Mutating a nanobody against a DUF3892 domain-containing protein

The target is a DUF3892 domain-containing protein from Pseudomonadota.

Target sequence: MAHPDFYVSAVKYNSDSSHIAKLRVHVVDQITGRFKSDTYRDLTRPEVIEMIEGKKTFITIVKKTDGGWGRGANLEITSVKTDYLKTVRDESTKDNLENLPTF

Starting nanobody, numbered sequentially along its chain: DVQLQESGGGLVQAGGSLRLSCAASGSIRWIRSRGWWRQAPGKEREFVARIDMFGDEDLADSVKGRFTISIDSAENTLALQMNRLKPEDTAVYYCFAKDRGRYWGQGTQVTVSS

The predicted pose of the binder on its target:
């Protein structure tokens, strides 16, 4: 089982909050699966879409109350007239993009 | 699986310039790390330059100030601009990509005459 290419820890919405404008992205070490929480890039939604089209994988992470990180869900592109990002459906709302903190 | 194809090698006089290009089968912009290595006759392959997908560059000390690495997203190519070439720059130059795996091009010969 391969590690994802990136973790997503936070999102920024556009001015009227109708969609995600940017995502806070962390590089994942492909051997260990570890990441540095204080090292990140804030990428635009179109950039992340282009990366997913290029076979890069993204998984959401959410900081737990105990200080650890909970692993969320894969991102995928949903394209109905306009390309959007969504998390792969799961049973936990903590794993969805809409549950990530904003920046 | 990234396929890489170099071009731009050739013969040049010392002090001259060459520009190498490397075409990639996928989007070059988002390959995790890509760059150039070279191998002179009778020597081991050595690092020349690399640039990661966020634009952070690393160059070998022997080429700093003379070589420039860049990505052309519109052409989907990695480039190596080589200025003030010296005979010791003579080598086969290889495009290299590190993503989920490690991928090499076939190499292009650069020969710098005195």

All structures and binding effects here are model predictions, and experiments might show something different.

What happens if the binder's CDR1 takes R32L, replacing an arginine that hydrogen bonds to the backbone of target V28 and rests against target Q30? The mutant ties with the starting design in silico, so that design remains the baseline, the best so far. The leucine cannot be placed reliably, which leaves the tie unexplained.

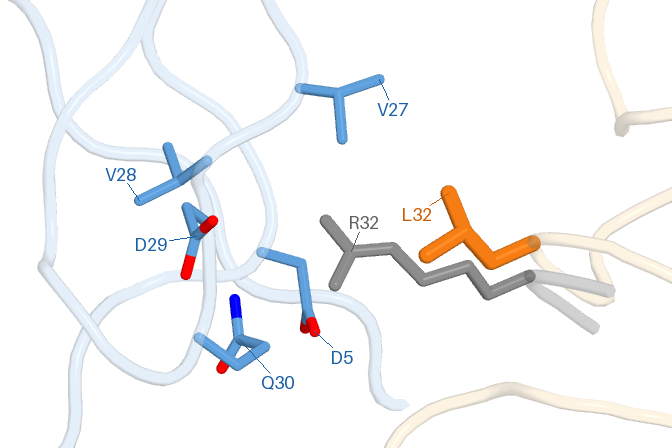
R32L near target D5, V28 and Q30, with the old side chain gray, the new one orange and target residues blue. Each close-up shows one of several predicted models, with close polar atoms joined by dashes; some don't hold up in repeat predictions, and the text doesn't count them.

How does the binder fare with D56W and R100Q together? In CDR2, D56 forms a salt bridge with target R41. In CDR3, R100 forms one with target D5 and hydrogen bonds to the target's Q30, T57 and H3 backbone. This mutant underperforms in silico. Neither new side chain has a dependable modelled position, and the loss cannot be assigned to either mutation alone.

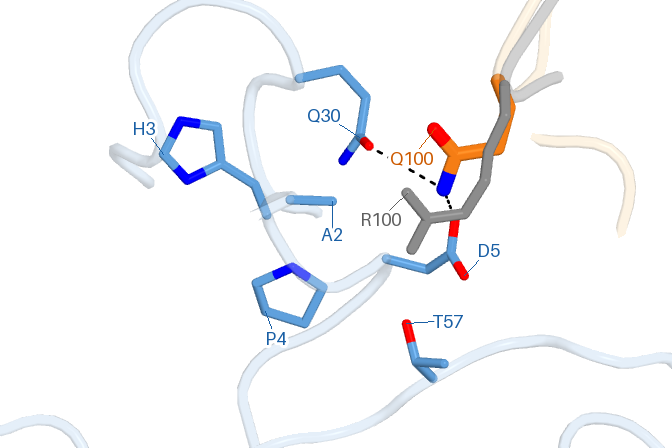
R100Q beside target H3, D5, Q30 and T57.

What about D52L and M53I in CDR2, where D52 has no steady target contact and M53 lies against target F6? The pair outperforms the baseline in silico, and both mutations are carried forward. I53 still meets target F6, while L52 finds no lasting partner, so the contacts do not explain the gain. Perhaps a stiffer side chain at 53, or the removal of a charge next door, suits this hydrophobic spot.

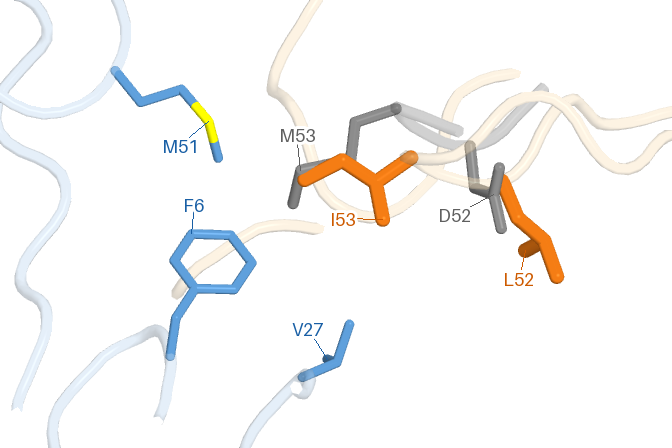
M53I and D52L with target F6, V27 and M51.

Suppose the binder takes R32V and R100W: what follows? R32 hydrogen bonds to the backbone of target V28, while R100 pairs with target D5 and hydrogen bonds to the target's Q30 and H3 backbone. In silico the mutant underperforms by a wide margin, with no trustworthy geometry for either new residue. A short, branched valine or a bulky tryptophan may fit poorly where a flexible arginine reached, but their effects cannot be separated.

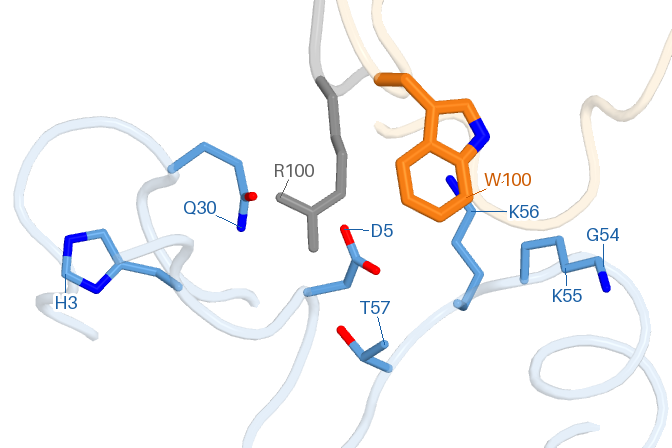
R100W laid onto the earlier design's pose, near target H3, D5, Q30 and K55.

Where do F54R and D99S take the design? Binder F54 sits against target V27 and R41, and binder D99 makes a salt bridge with target K56. The mutant heavily underperforms in silico. Its arrangement is uncertain, but charge offers a plausible reason: one mutation brings a positive group toward a target arginine, and the other takes a negative partner from a target lysine.

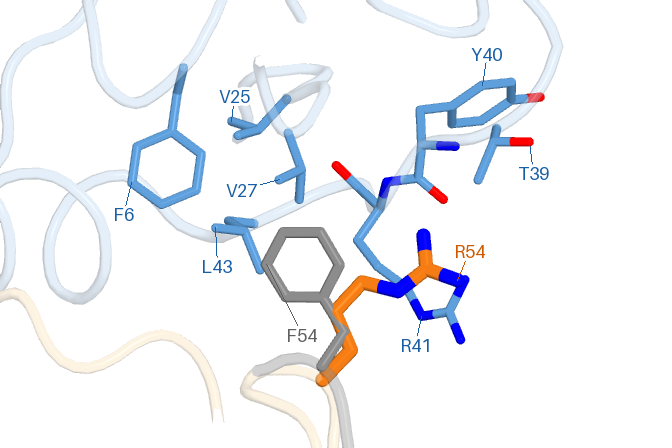
F54R overlaid on the earlier design's pose, among target F6, V27, R41 and L43.

And if the mutations are R29F and R100S? R29, in CDR1, forms salt bridges with E47 and E50 on a target helix, while binder R100 engages target H3, D5 and Q30. Here the design underperforms the baseline severely in silico, and the model cannot settle where the new residues go. Phenylalanine cannot pair with glutamates as arginine does, which may contribute, though the serine could share the blame.

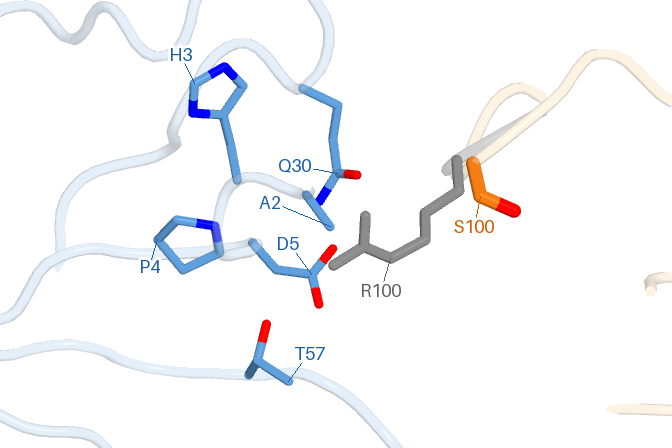
R100S with target H3, D5, Q30 and T57.

What would you expect from W30L with D56S? Binder W30 lies against target E47, E50 and M51, hydrogen bonds to E50, and makes a backbone hydrogen bond with target K56. Binder D56 pairs with target R41. The mutant greatly underperforms in silico and yields no reliable picture of its contacts. Leucine has neither tryptophan's broad face nor its ring NH, a likely cost, although the salt bridge at 56 is removed at the same time.

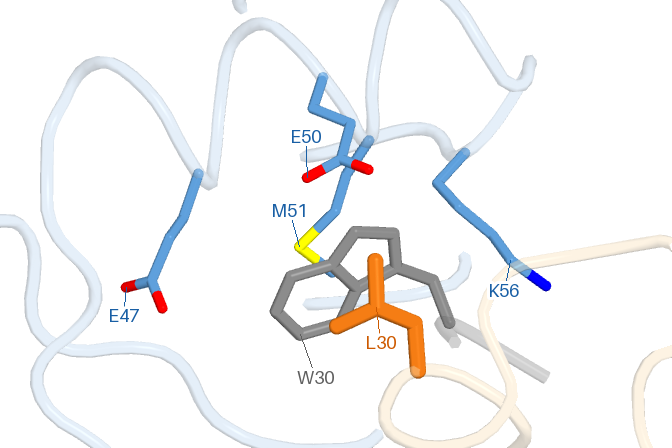
W30L beside target E47, E50, M51 and K56.

How do R29N and D99W play out, given that binder R29 pairs with target E47 and E50, and binder D99 with target K56? In silico they underperform by a large amount. Neither replacement can be located with confidence. Both are neutral, so the loss of complementary charge in CDR1, CDR3 or both is a reasonable suspect.

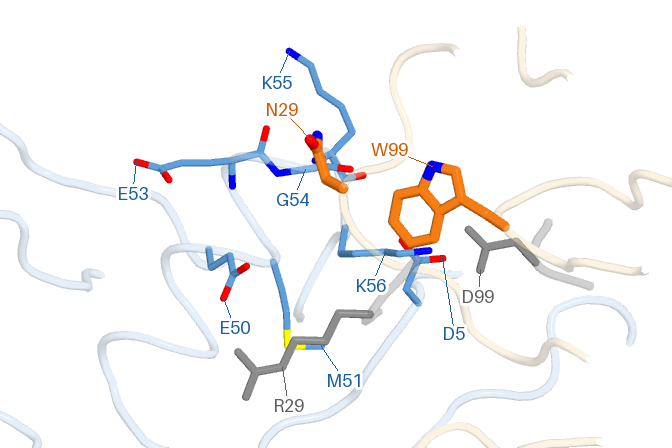
R29N and D99W superimposed on the earlier design's pose, with target D5, E50, M51 and K56.

What does F54Q do alone, putting glutamine where the binder's ring meets target V27 and R41? It underperforms sharply in silico, and this time a single position is responsible. Although the glutamine's placement is unclear, a polar amide is probably a poor substitute for a flat, nonpolar ring against valine and the hydrocarbon stretch of arginine.

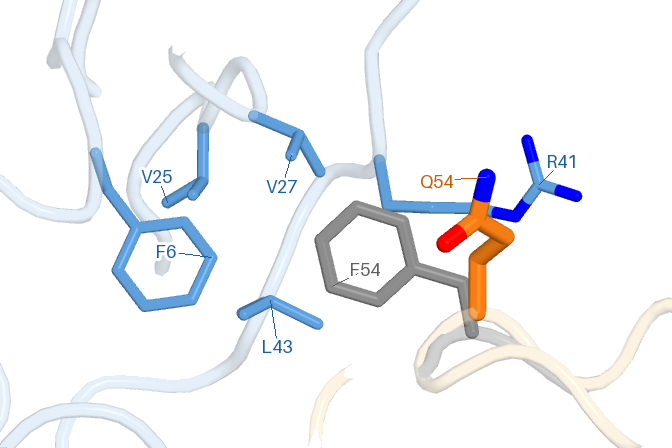
F54Q laid onto the earlier design's pose, among target F6, V25, V27, R41 and L43.

And F54R by itself, at that same contact with target V27 and R41? It too underperforms by far in silico, with no well-defined binding geometry. F54R is thus enough for a large loss without D99S, and their earlier pairing says little about the serine. As with glutamine, the likely trouble is a polar group on a largely hydrophobic patch, here perhaps with added repulsion from target R41.

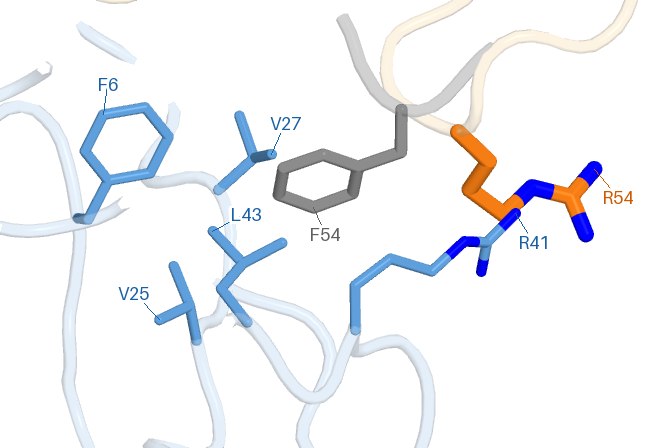
F54R set on the earlier design's pose, with target F6, V25, V27, R41 and L43.

What comes of the conservative pair R29K and F54Y? Binder R29 bridges to target E47 and E50, and binder F54 contacts target V27 and R41. The mutant strongly underperforms in silico, even though the positive charge and the aromatic ring both survive. Its contacts cannot be read with any assurance. Lysine may not span the glutamates as arginine does, or the patch may have no room for tyrosine's hydroxyl.

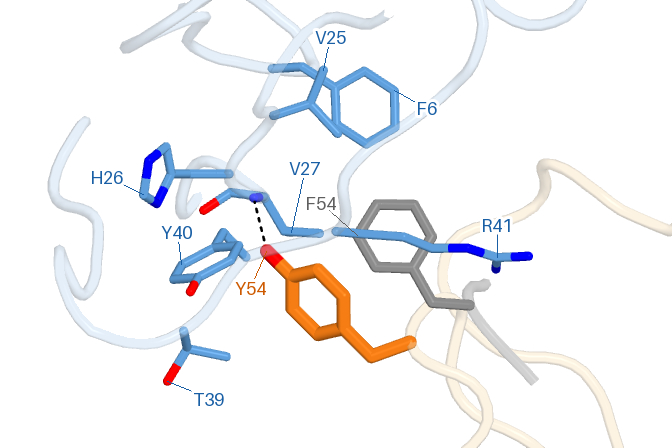
F54Y near target F6, V25, V27 and R41.

What is the effect of R29G and D99N, at the binder's salt bridges to target E47 and E50 and to target K56, respectively? Once more the mutant underperforms greatly in silico, and the new residues' positions are unresolved. Asparagine keeps roughly the shape of aspartate without the charge, while glycine removes a side chain and may loosen CDR1. Every mutant at 29 so far has lost badly, but each has carried a second mutation, so the case for arginine is circumstantial.

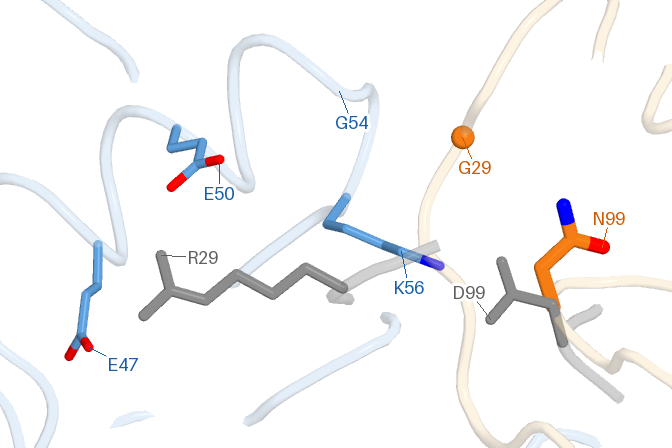
R29G and D99N overlaid on the earlier design's pose, with target E47, E50, G54 and K56.

How does R32L do in the company of K98Y? Binder R32 hydrogen bonds to the backbone of target V28, and K98, in CDR3, has no steady partner on the target. This mutant outperforms in silico and becomes the baseline, adding both mutations to D52L and M53I. L32 nestles against target D5, F6 and K56, and Y98 against target Q30.

The binder also shifts on the target. Its R50 gains a salt bridge with target D29, and its I53 reaches target V27. Its R100 gives up target H3, D5 and Q30 to lie along target K55. The new packing and salt bridge plausibly outweigh the polar bonds lost. R32L alone made no real difference earlier, but that was on another baseline, so the credit cannot simply pass to K98Y.

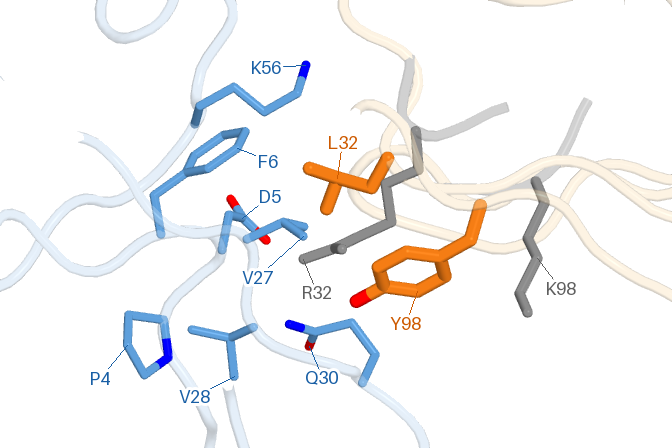
R32L and K98Y with target D5, F6, V28, Q30 and K56.

What if D56W is now made alone, replacing a binder aspartate that in the shifted pose pairs with target K36? By a wide margin it outperforms the baseline in silico, and it is kept. W56 spreads across the target loop residues D29, R34, F35 and K36. Binder W30 gains contact with target L43 and binder L52 with target D29, while binder F54 loses touch with target V27 in this comparison.

A broad indole can cover the long side chains of arginine and lysine, which probably offers more than the salt bridge did. The same mutation lost when paired with R100Q in the starting design, so its value may depend on the pose and on the mutations around it.

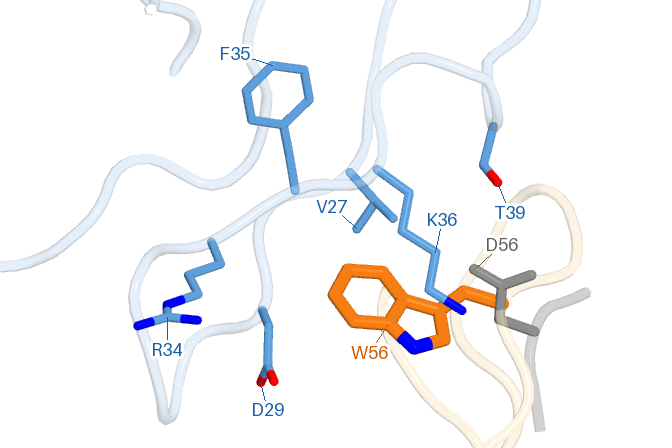
D56W beside target D29, R34, F35 and K36.

What does R50L bring, swapping out the CDR2 arginine that forms a salt bridge with target D29? The mutant underperforms in silico, and R50 stays. L50 makes no steady contact with the target, presumably because it is shorter and has no charge to offer the aspartate. Unlike the tryptophan at 56, it supplies no packing in exchange for the lost bridge.

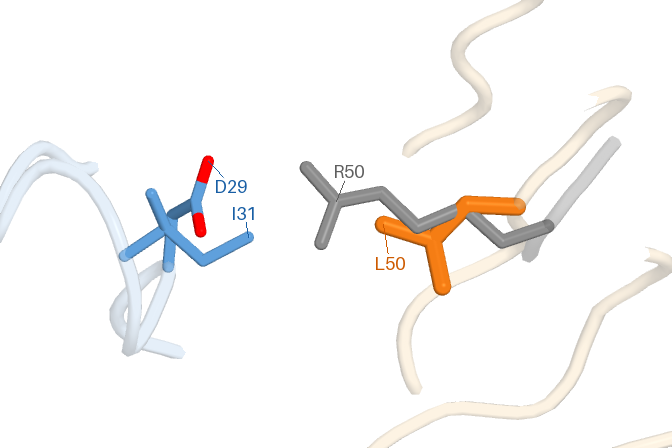
R50L with target D29 and I31.

How about S33V with R100Q, where S33 in CDR1 has no regular target contact and binder R100 leans on target K55? In silico the mutant is about level with the baseline, and neither mutation is kept. V33 likewise finds no steady partner, while Q100 stays against target K55 and hydrogen bonds to the backbone of target G54 and K55. In this pose, position 100 seems not to need a charge, and added hydrogen bonds do not guarantee better predicted binding.

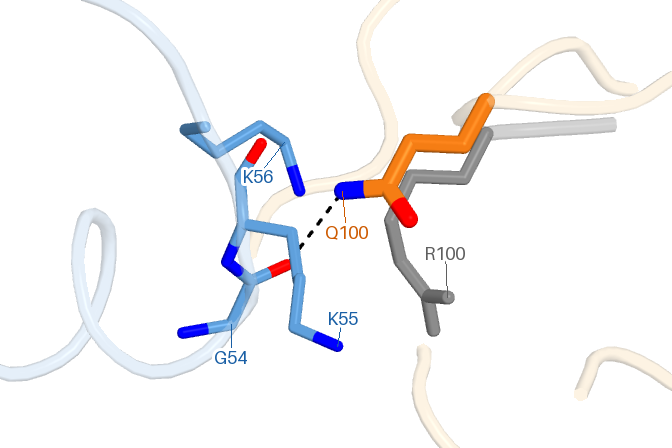
R100Q near target G54, K55 and K56.

The best design overall carries R32L, D52L, M53I, D56W and K98Y. It far outperforms the starting nanobody in silico, and its interface is predicted with moderate confidence.

Final sequence: DVQLQESGGGLVQAGGSLRLSCAASGSIRWILSRGWWRQAPGKEREFVARILIFGWEDLADSVKGRFTISIDSAENTLALQMNRLKPEDTAVYYCFAYDRGRYWGQGTQVTVSS

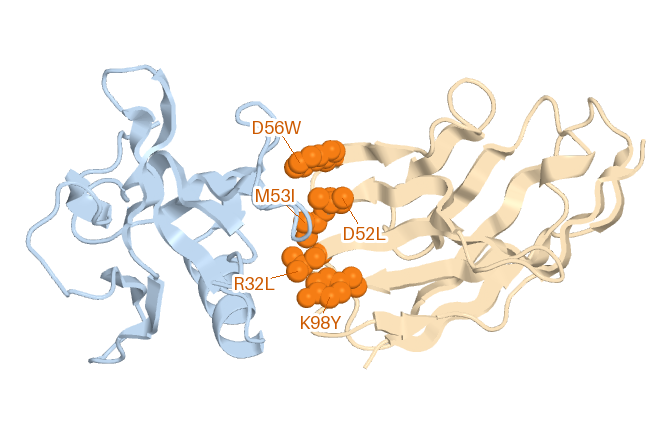
The whole final complex, with the target pale blue, the binder pale orange and the side chains that differ from the start as orange spheres.

So what does this target want from a binder? The predictions favor nonpolar CDR2 side chains over the target's F6, V25, V27 and L43. Phenylalanine at 54 has the clearest support, joined by leucine at 52 and isoleucine at 53, which were tested only as a pair. They also favor leucine at 32 together with tyrosine at 98 and, with those in place, tryptophan at 56 against the target's D29 and R34 to K36.

Around this packing, the predictions favor matched charges: binder R50 with target D29, binder R29 with target E47 and E50, and binder D99 with target K56. Binder W30 adds a large ring against the target helix. Of these positions only 50 was tested alone, so the evidence at 29, 30 and 99 is less direct. Position 100 appears to accept arginine or glutamine in the final pose. The predictions argue against glutamine or arginine at 54, against assuming that conservative swaps are safe, and against giving up a salt bridge when nothing takes its place.